# A minibinder against a Paenibacillus anti-sigma factor antagonist

The target was an anti-sigma factor antagonist from Paenibacillus.

Target sequence: MNPFSIKDVREAGSALIVELQGSLTMEAEQPLLNLRDWKRGLGGSSRTLVFDFRLVSSFSSSGIRVLTRIVRWGADGGYQSFAHGLTEQYQRLFRMLGLTTYLMIYPDEYSILQRLEA

Starting binder: SSDDPNIREYIIDLGEPPGDPDLELVARLNKKTGEVTFEWFSGKEVRELTEAEKRMYAEAVRMMSELDEAEAAQ

Computed backbone of the complex, before any changes:
Amino acid sequence: MNPFSIKDVREAGSALIVELQGSLTMEAEQPLLNLRDWKRGLGGSSRTLVFDFRLVSSFSSSGIRVLTRIVRWGADGGYQSFAHGLTEQYQRLFRMLGLTTYLMIYPDEYSILQRLEA
Amino acid sequence: SSDDPNIREYIIDLGEPPGDPDLELVARLNKKTGEVTFEWFSGKEVRELTEAEKRMYAEAVRMMSELDEAEAAQ
């Protein structure tokens, strides 16, 4: 089991970029929910949330549930959510669970940021 | 059995908005047979799942199990 951590949080233009690491399980809930008051938005001027999953080794249903809450609150609360760094297997799973309705999956951070500039 | 090492549990959040434990579904996968059963986290039946919902969630749960098995095998 790889311990969960939020490796980095930074802003790039209108995007809040959250780099995650380890196993996204029940242990991820408190760090993620404490990072922002997601129901109220991202803080500052950010209107776009980007999850970087490159260093995430696994997801559990509890971890996916936390992500789902955040991205669905974003759709209600005035931010769009994007992700990169997912394996094809996890992309398919997210699609089956309907998460991709609220979480746009891209190949890398650069492609997300280019999308936001268009 | 409940202590069977072949049983894996998964939580599916059906709440709108999400995060309501009364609307969380526990899926239990038997890894040997592929059979999936469902129980509401609260212990009380909140509503009846459709057959389509059962199939969709069972497939997702089996995929999560396969991914977890593949990563553990490294």
């Amino acid at each position: 089991m790889n311990p969960f951590s939020i490796k980095d949080v930074r802003e790039a233009g209108s995007a809040l970029i959250v780099e995650l690491q380890g196993s996204l399980t029940m242990e991820a809930e408190q760090p993620l929910l404490n990072l922002r008051d997601w129901k109220r938005g991202l803080g500052g001027s950010s209107r776009t949330l980007v999850f970087d999953f490159r260093l995430v080794s696994s997801f559990s249903s509890s971890g996916i549930r936390v992500l789902t809450r955040i991205v669905r609150w974003g759709a209600d609360g005035g931010y769009q959510s994007f992700a990169h760094g997912l394996t094809e297997q996890y992309q398919r799973l997210f699609r089956m669970l309907g998460l991709t309705t609220y979480l746009m999956i891209y190949p890398d951070e650069y492609s997300i940021l280019q999308r936001l500039e268009a | 059995s409940s202590d069977d090492p072949n049983i894996r549990e998964y939580i599916i959040d059906l709440g709108e908005p999400p995060g309501d434990p009364d609307l969380e579904l526990v899926a239990r996968l038997n890894k040997k047979t592929g059979e999936v059963t469902f129980e509401w986290f609260s212990g009380k039946e909140v509503r009846e799942l459709t057959e389509a919902e059962k199939r969709m969630y069972a497939e997702a749960v089996r995929m999560m199990s396969e991914l977890d098995e593949a990563e553990a095998a490294q």

Every structure and every shift in binding described here was a computational prediction, unconfirmed by measurement.

## The binder's helix

Step 1, p.Leu67Tyr, replaced a helix leucine that lay against target Gln89 and Tyr90. The prediction read as a probable loss in affinity. The variant could not be placed reliably on the target; perhaps the rigid ring fitted less well than leucine.

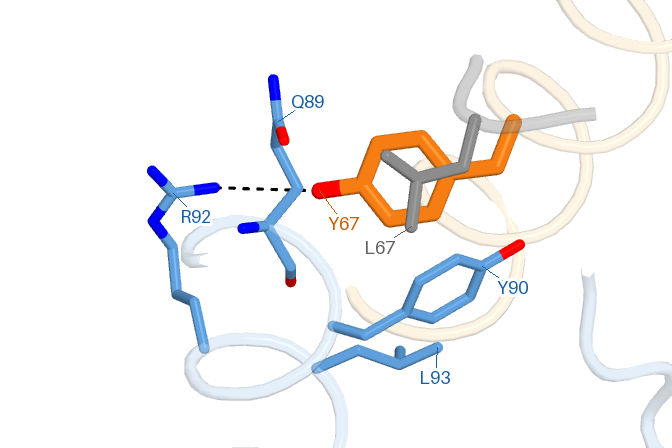
The p.Leu67Tyr site near target Gln89 and Tyr90, with the old side chain gray, the new one orange and target residues blue. Each close-up shows one of several predicted models, with close polar atoms joined by dashes; the text follows the consensus of the predictions, so the two can differ.

Step 2, p.Glu59Ser + p.Leu67Lys, altered the same leucine and a glutamate resting on target Met96. Predicted affinity decreased relative to the starting design. No dependable arrangement emerged, and either the shorter serine or the charged lysine could have been responsible.

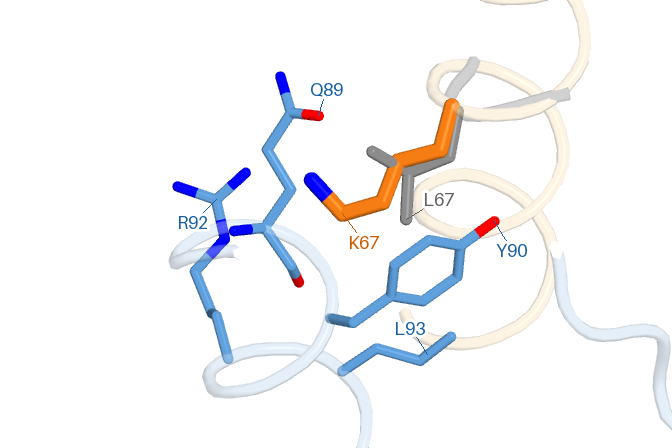
p.Leu67Lys near target Gln89, Tyr90 and Leu93.

Step 3, p.Met64Val, changed a residue touching target Ser61 and Leu93. The binder ended up binding worse in the model. Its placement was uncertain, but valine plausibly lacked methionine's reach.

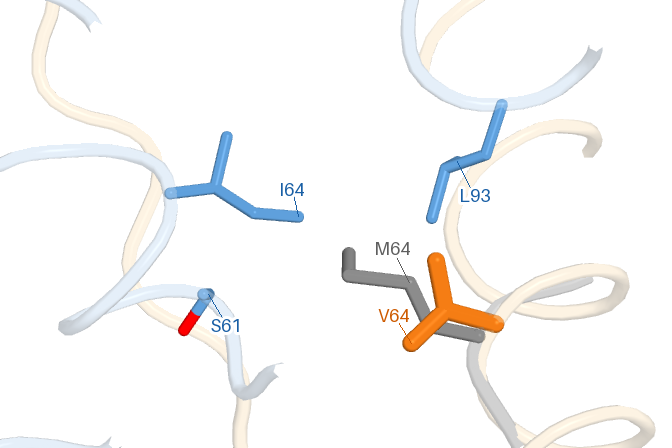
p.Met64Val near target Ser61, Ile64 and Leu93.

Step 4, p.Leu67Ala + p.Glu71Leu, paired the leucine beside target Gln89 and Tyr90 with a glutamate that grazed target Ser58. The variant was predicted to bind less strongly than the starting design. With no trustworthy structure, neither change could be singled out.

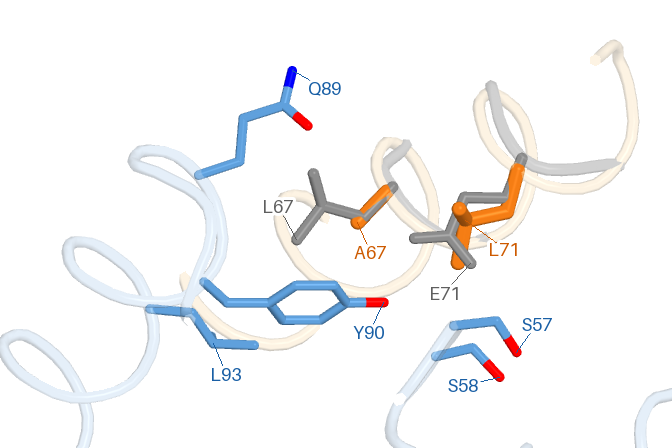
p.Leu67Ala + p.Glu71Leu near target Ser58, Gln89 and Tyr90.

Step 5, p.Glu71Val, changed only the glutamate skimming target Ser58. The prediction pointed to a large gain in affinity, and this became the working design. Val71 settled against target Thr25, suggesting that a compact nonpolar group suited this spot better than a charge. Binder Asp13 gained a salt bridge to target Arg72, Ala60 reached target Met96, and Asp68 hydrogen-bonded to the backbone of target Ser61. Binder Glu16 lost its bridge to target Arg72, while Pro18 and Leu67 let go of target Arg69 and Gln89, respectively.

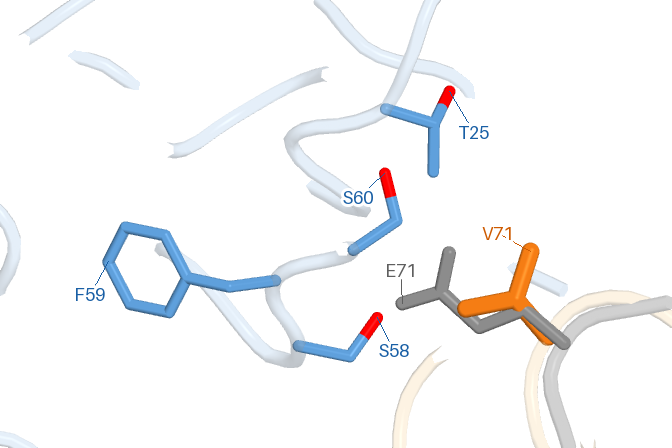
p.Glu71Val near target Thr25, Ser58 and Phe59.

## The first strand and the helix

Step 6, p.Tyr10Met, replaced a strand tyrosine lying on target Ser61. Computed affinity fell sharply against the working design. The complex was poorly defined, possibly because a flexible chain could not substitute for the flat ring.

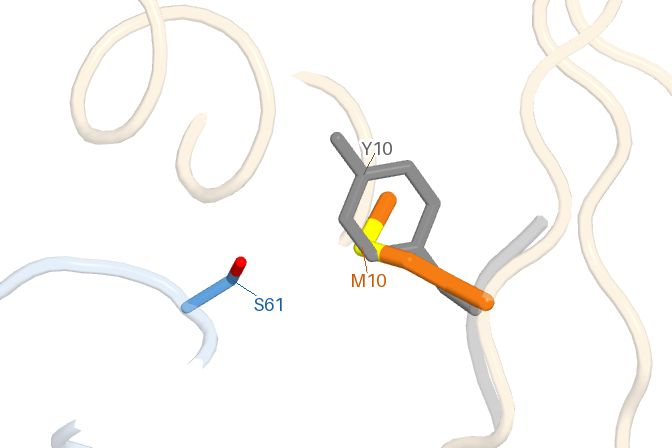
p.Tyr10Met beside target Ser61.

Step 7, p.Tyr10Trp + p.Asp13Glu, altered that tyrosine and the aspartate that touched and formed a salt bridge with target Arg72. The binder came out binding much worse in the prediction, with no reliable placement. Both changes kept the chemical class but added size, so exact fit may have mattered at either site.

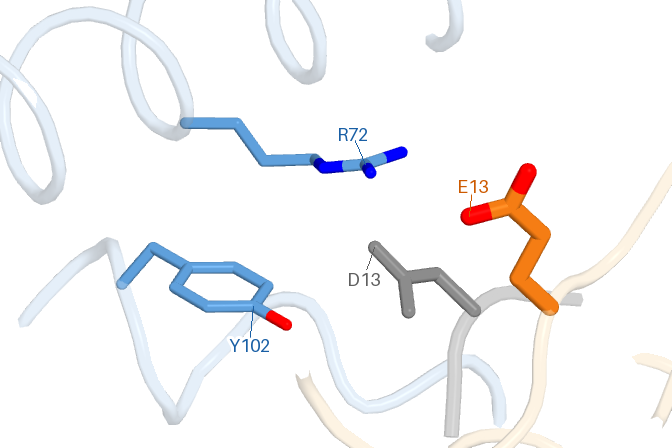
p.Asp13Glu near target Arg72 and Tyr102.

Step 8, p.Ala60Leu + p.Val71Leu, enlarged the alanine against target Met96 and Leu97 and the valine against target Thr25. The variant was expected to bind far less strongly than the working design. Its position was unresolved; crowding at either site was a possible cause.

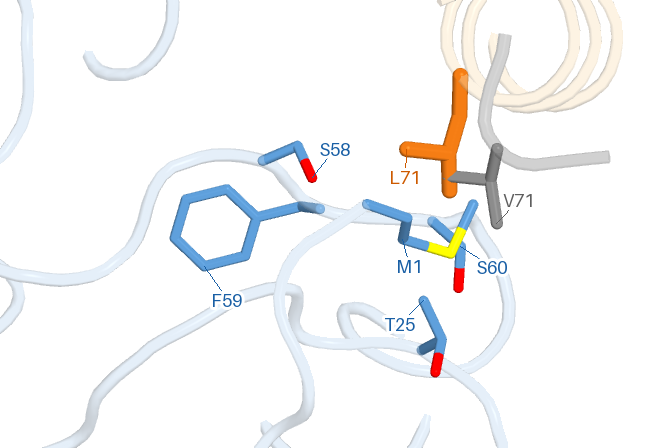
p.Val71Leu near target Thr25, Ser58 and Phe59.

Step 9, p.Tyr57Leu, changed a helix tyrosine that only brushed target Met96. The model indicated a gain in affinity, and the change was carried forward. Leu57 lay against target Leu97, and binder Met64 now also reached target Ile64. The smaller aliphatic side chain probably let these hydrophobic surfaces sit closer together.

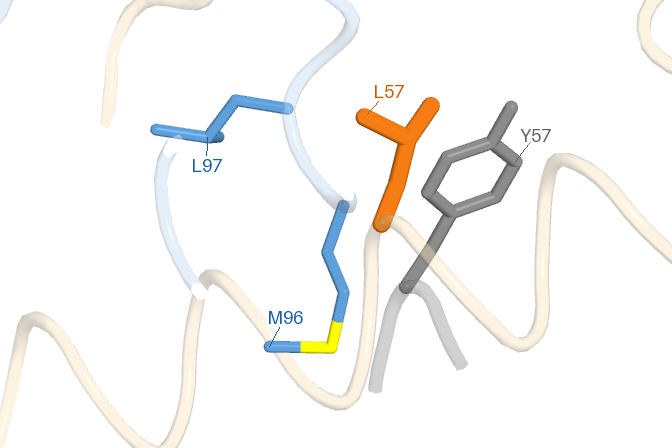
p.Tyr57Leu near target Met96 and Leu97.

## The loop beside target Arg72

Step 10, p.Leu14Gln, replaced a loop leucine in marginal contact with target Arg72. Predicted affinity was roughly maintained, and the working design kept leucine. Gln14 hydrogen-bonded to the backbone of target Leu97, but that bond may only have repaid the cost of shedding water.

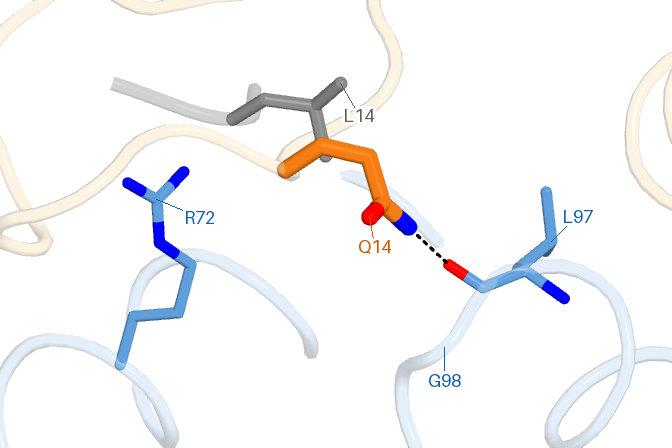
p.Leu14Gln near target Arg72, Leu97 and Gly98.

Step 11, p.Glu16Ile + p.Met63Gly, changed a loop glutamate, by now modelled in a salt bridge with target Arg72 again, and a helix methionine on target Leu93. The binder ended up with much better predicted binding, and both changes joined the working design. Ile16 nestled against target Ala75, Asp76 and Tyr102, while Gly63 made no lasting contact. Binder Pro17 reached target Asp76, and Asp13 moved its salt bridge from target Arg72 to Arg65, which binder Glu24 released. Burying the isoleucine was a plausible source of the gain, although neither change was tested alone.

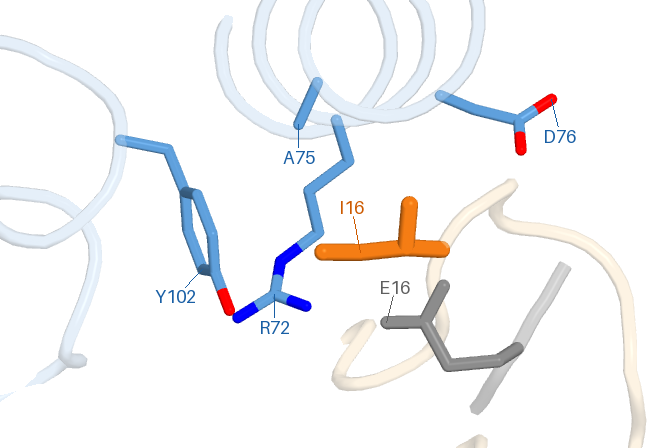
p.Glu16Ile near target Arg72, Ala75, Asp76 and Tyr102.

Step 12, p.Pro18Ser, replaced a proline seated against target Arg69, Arg72 and Trp73. The variant was computed to bind far more weakly than the working design. Ser18 held no persistent contact, and binder Asp13, Leu14 and Ile16 each lost an interaction. Proline probably supplied both a nonpolar surface and stiffness to the loop.

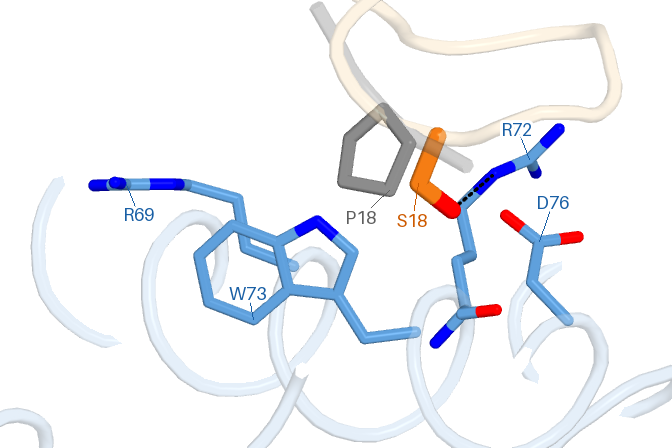
p.Pro18Ser near target Arg69, Arg72 and Trp73.

Step 13, p.Leu14Phe, changed a residue that now made a backbone hydrogen bond with target Arg72. The prediction read as a large loss in affinity. Phe14 reached target Leu97 and Gly98, and binder Glu24 regained its bridge to target Arg65. However, binder Gly15 lost its hydrogen bond to target Arg72, Ile16 left target Ala75, and Asp13 no longer lay against target Arg65. The ring apparently won its contacts by displacing the loop.

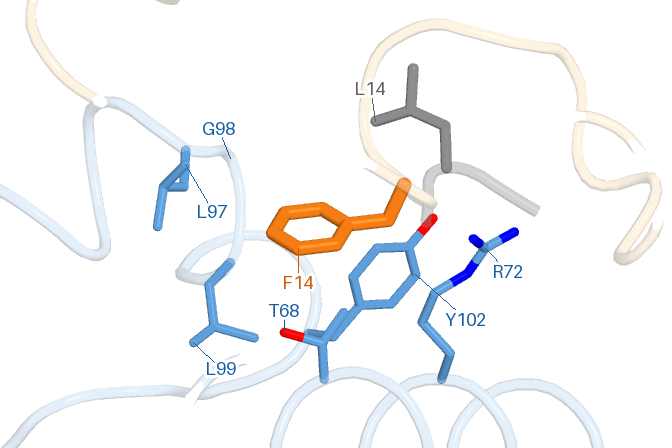
p.Leu14Phe near target Arg72, Leu97 and Gly98.

## The helix against target Tyr90 to Leu97

Step 14, p.Leu67Phe, replaced the leucine that now sat among target Phe59, Tyr90 and Leu93. Modelled affinity dropped steeply from that of the working design. No credible complex formed, suggesting that shape mattered here as well as hydrophobicity.

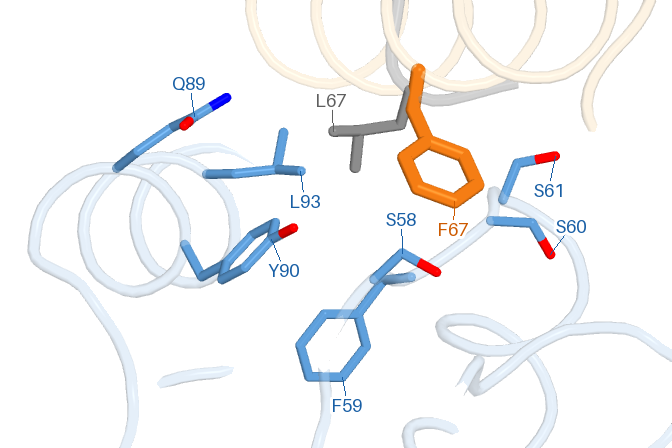
p.Leu67Phe near target Phe59, Tyr90 and Leu93.

Step 15, p.Pro18Gln + p.Ala60Ile, altered the proline on target Arg69, Arg72 and Trp73 and the alanine on target Met96 and Leu97. The binder was predicted to bind much worse, and its placement was unreliable. Losing proline had been costly on its own in step 12, so the isoleucine's share remained unknown.

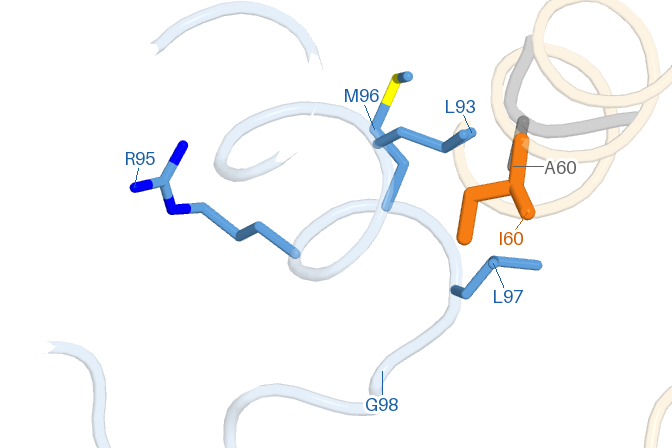
p.Ala60Ile near target Leu93, Met96 and Leu97.

Step 16 repeated p.Leu67Tyr, with the leucine now touching target Phe59, Tyr90 and Leu93. The variant was expected to bind far less strongly than the working design. Again no dependable structure emerged. Since phenylalanine fared similarly, the ring seemed a likelier problem than the hydroxyl.

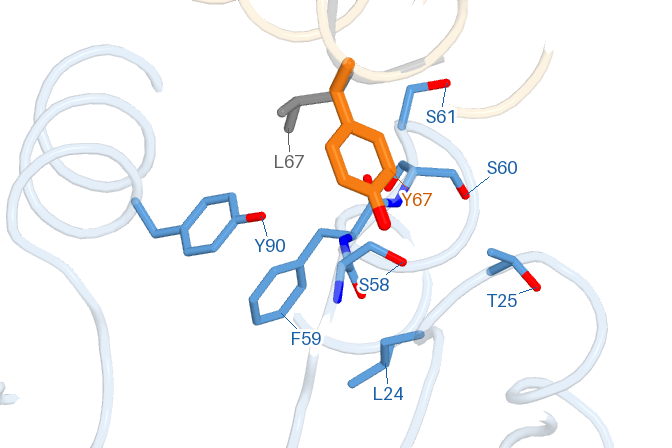
p.Leu67Tyr near target Phe59, Ser61 and Tyr90.

## The loop and its flanking strands

Step 17, p.Pro17Asn, changed the proline resting on target Asp76. The model pointed to a large loss in affinity. Asn17 scarcely reached that aspartate. Binder Ile16 left target Ala75, Leu57 left target Leu97, and Asp13 loosened against target Arg65, although binder Glu24 bridged to that arginine again. A more flexible loop may have unsettled the wider interface.

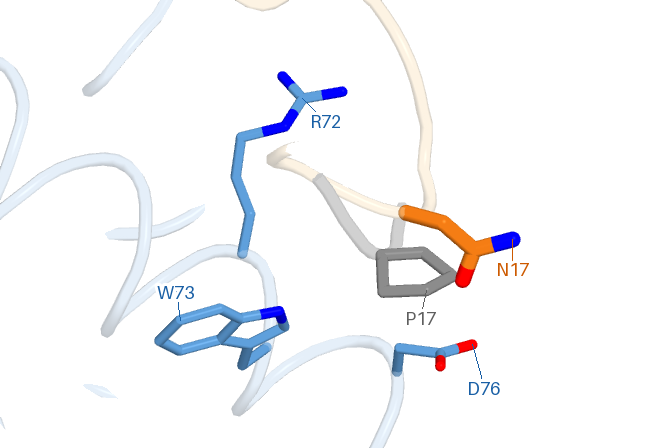
p.Pro17Asn near target Arg72, Trp73 and Asp76.

Step 18, p.Ile11Trp, enlarged a strand residue lying on target Arg65. Predicted affinity decreased greatly relative to the working design. Trp11 still touched the arginine, but binder Asp13 lost both its packing and its salt bridge there, while Glu24 gained a bridge. Binder Leu14 also lost its hydrogen bond to target Arg72. The bulky indole probably disturbed the neighboring strand and loop contacts.

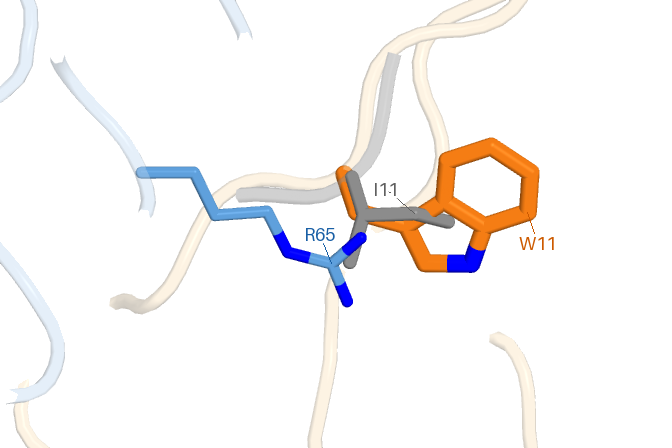
p.Ile11Trp beside target Arg65.

Step 19, p.Gly15Glu + p.Glu24Trp, changed a glycine with a backbone hydrogen bond to target Arg72 and a second-strand glutamate that just grazed target Arg65. The binder came out far worse in predicted binding. Neither new residue kept a stable contact, and binder Asp13, Leu14 and Ile16 each lost an interaction. The loop may have needed glycine's backbone freedom, but the two changes could not be separated.

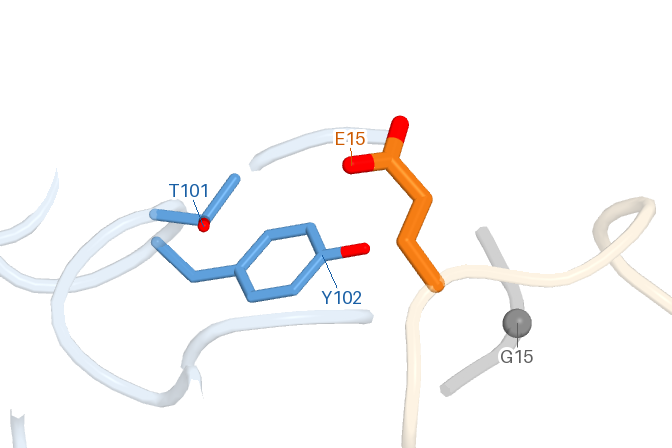
p.Gly15Glu near target Thr101 and Tyr102.

## The whole interface

The best design was that of step 11, carrying p.Glu16Ile + p.Tyr57Leu + p.Met63Gly + p.Glu71Val. It was predicted to bind far better than the start, with a confidently modelled interface.

Final binder: SSDDPNIREYIIDLGIPPGDPDLELVARLNKKTGEVTFEWFSGKEVRELTEAEKRMLAEAVRGMSELDEAVAAQ

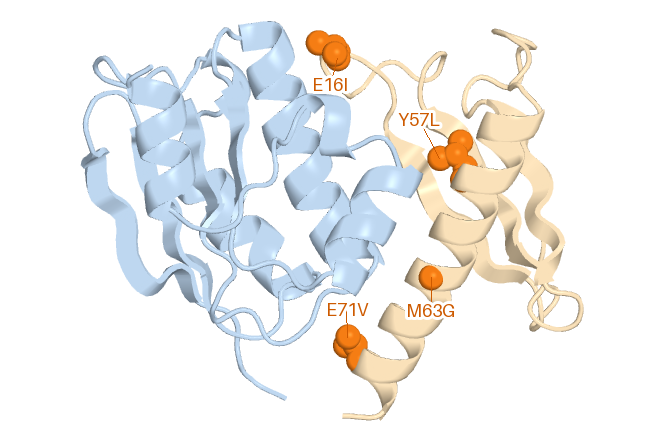
The final complex, with the target pale blue, the binder pale orange and side chains that differ from the start shown as orange spheres.

Along the binder's helix, the predictions favored nonpolar, nonaromatic side chains: Leu57 and Ala60 on the target's Met96–Leu97 patch, Met64 reaching target Ile64 and Leu93, Leu67 among target Phe59, Tyr90 and Leu93, and Val71 on target Thr25. Binder Asp68 added hydrogen bonds to target Ser61.

On the strand, they favored Tyr10 against target Ser61, with Ile11 and the acidic Asp13 at target Arg65. In the loop, they favored backbone hydrogen bonds from binder residues 13 to 15 to target Arg72, prolines at 17 and 18, and Ile16 against target Ala75, Asp76 and Tyr102, a change tested only together with Gly63.

The predictions argued against aromatic rings at binder positions 11, 14 and 67, shortening Met64, and replacing Tyr10 or either proline. Larger side chains at 15 and 60, and leucine at 71, also looked unfavorable, though these appeared only in paired changes.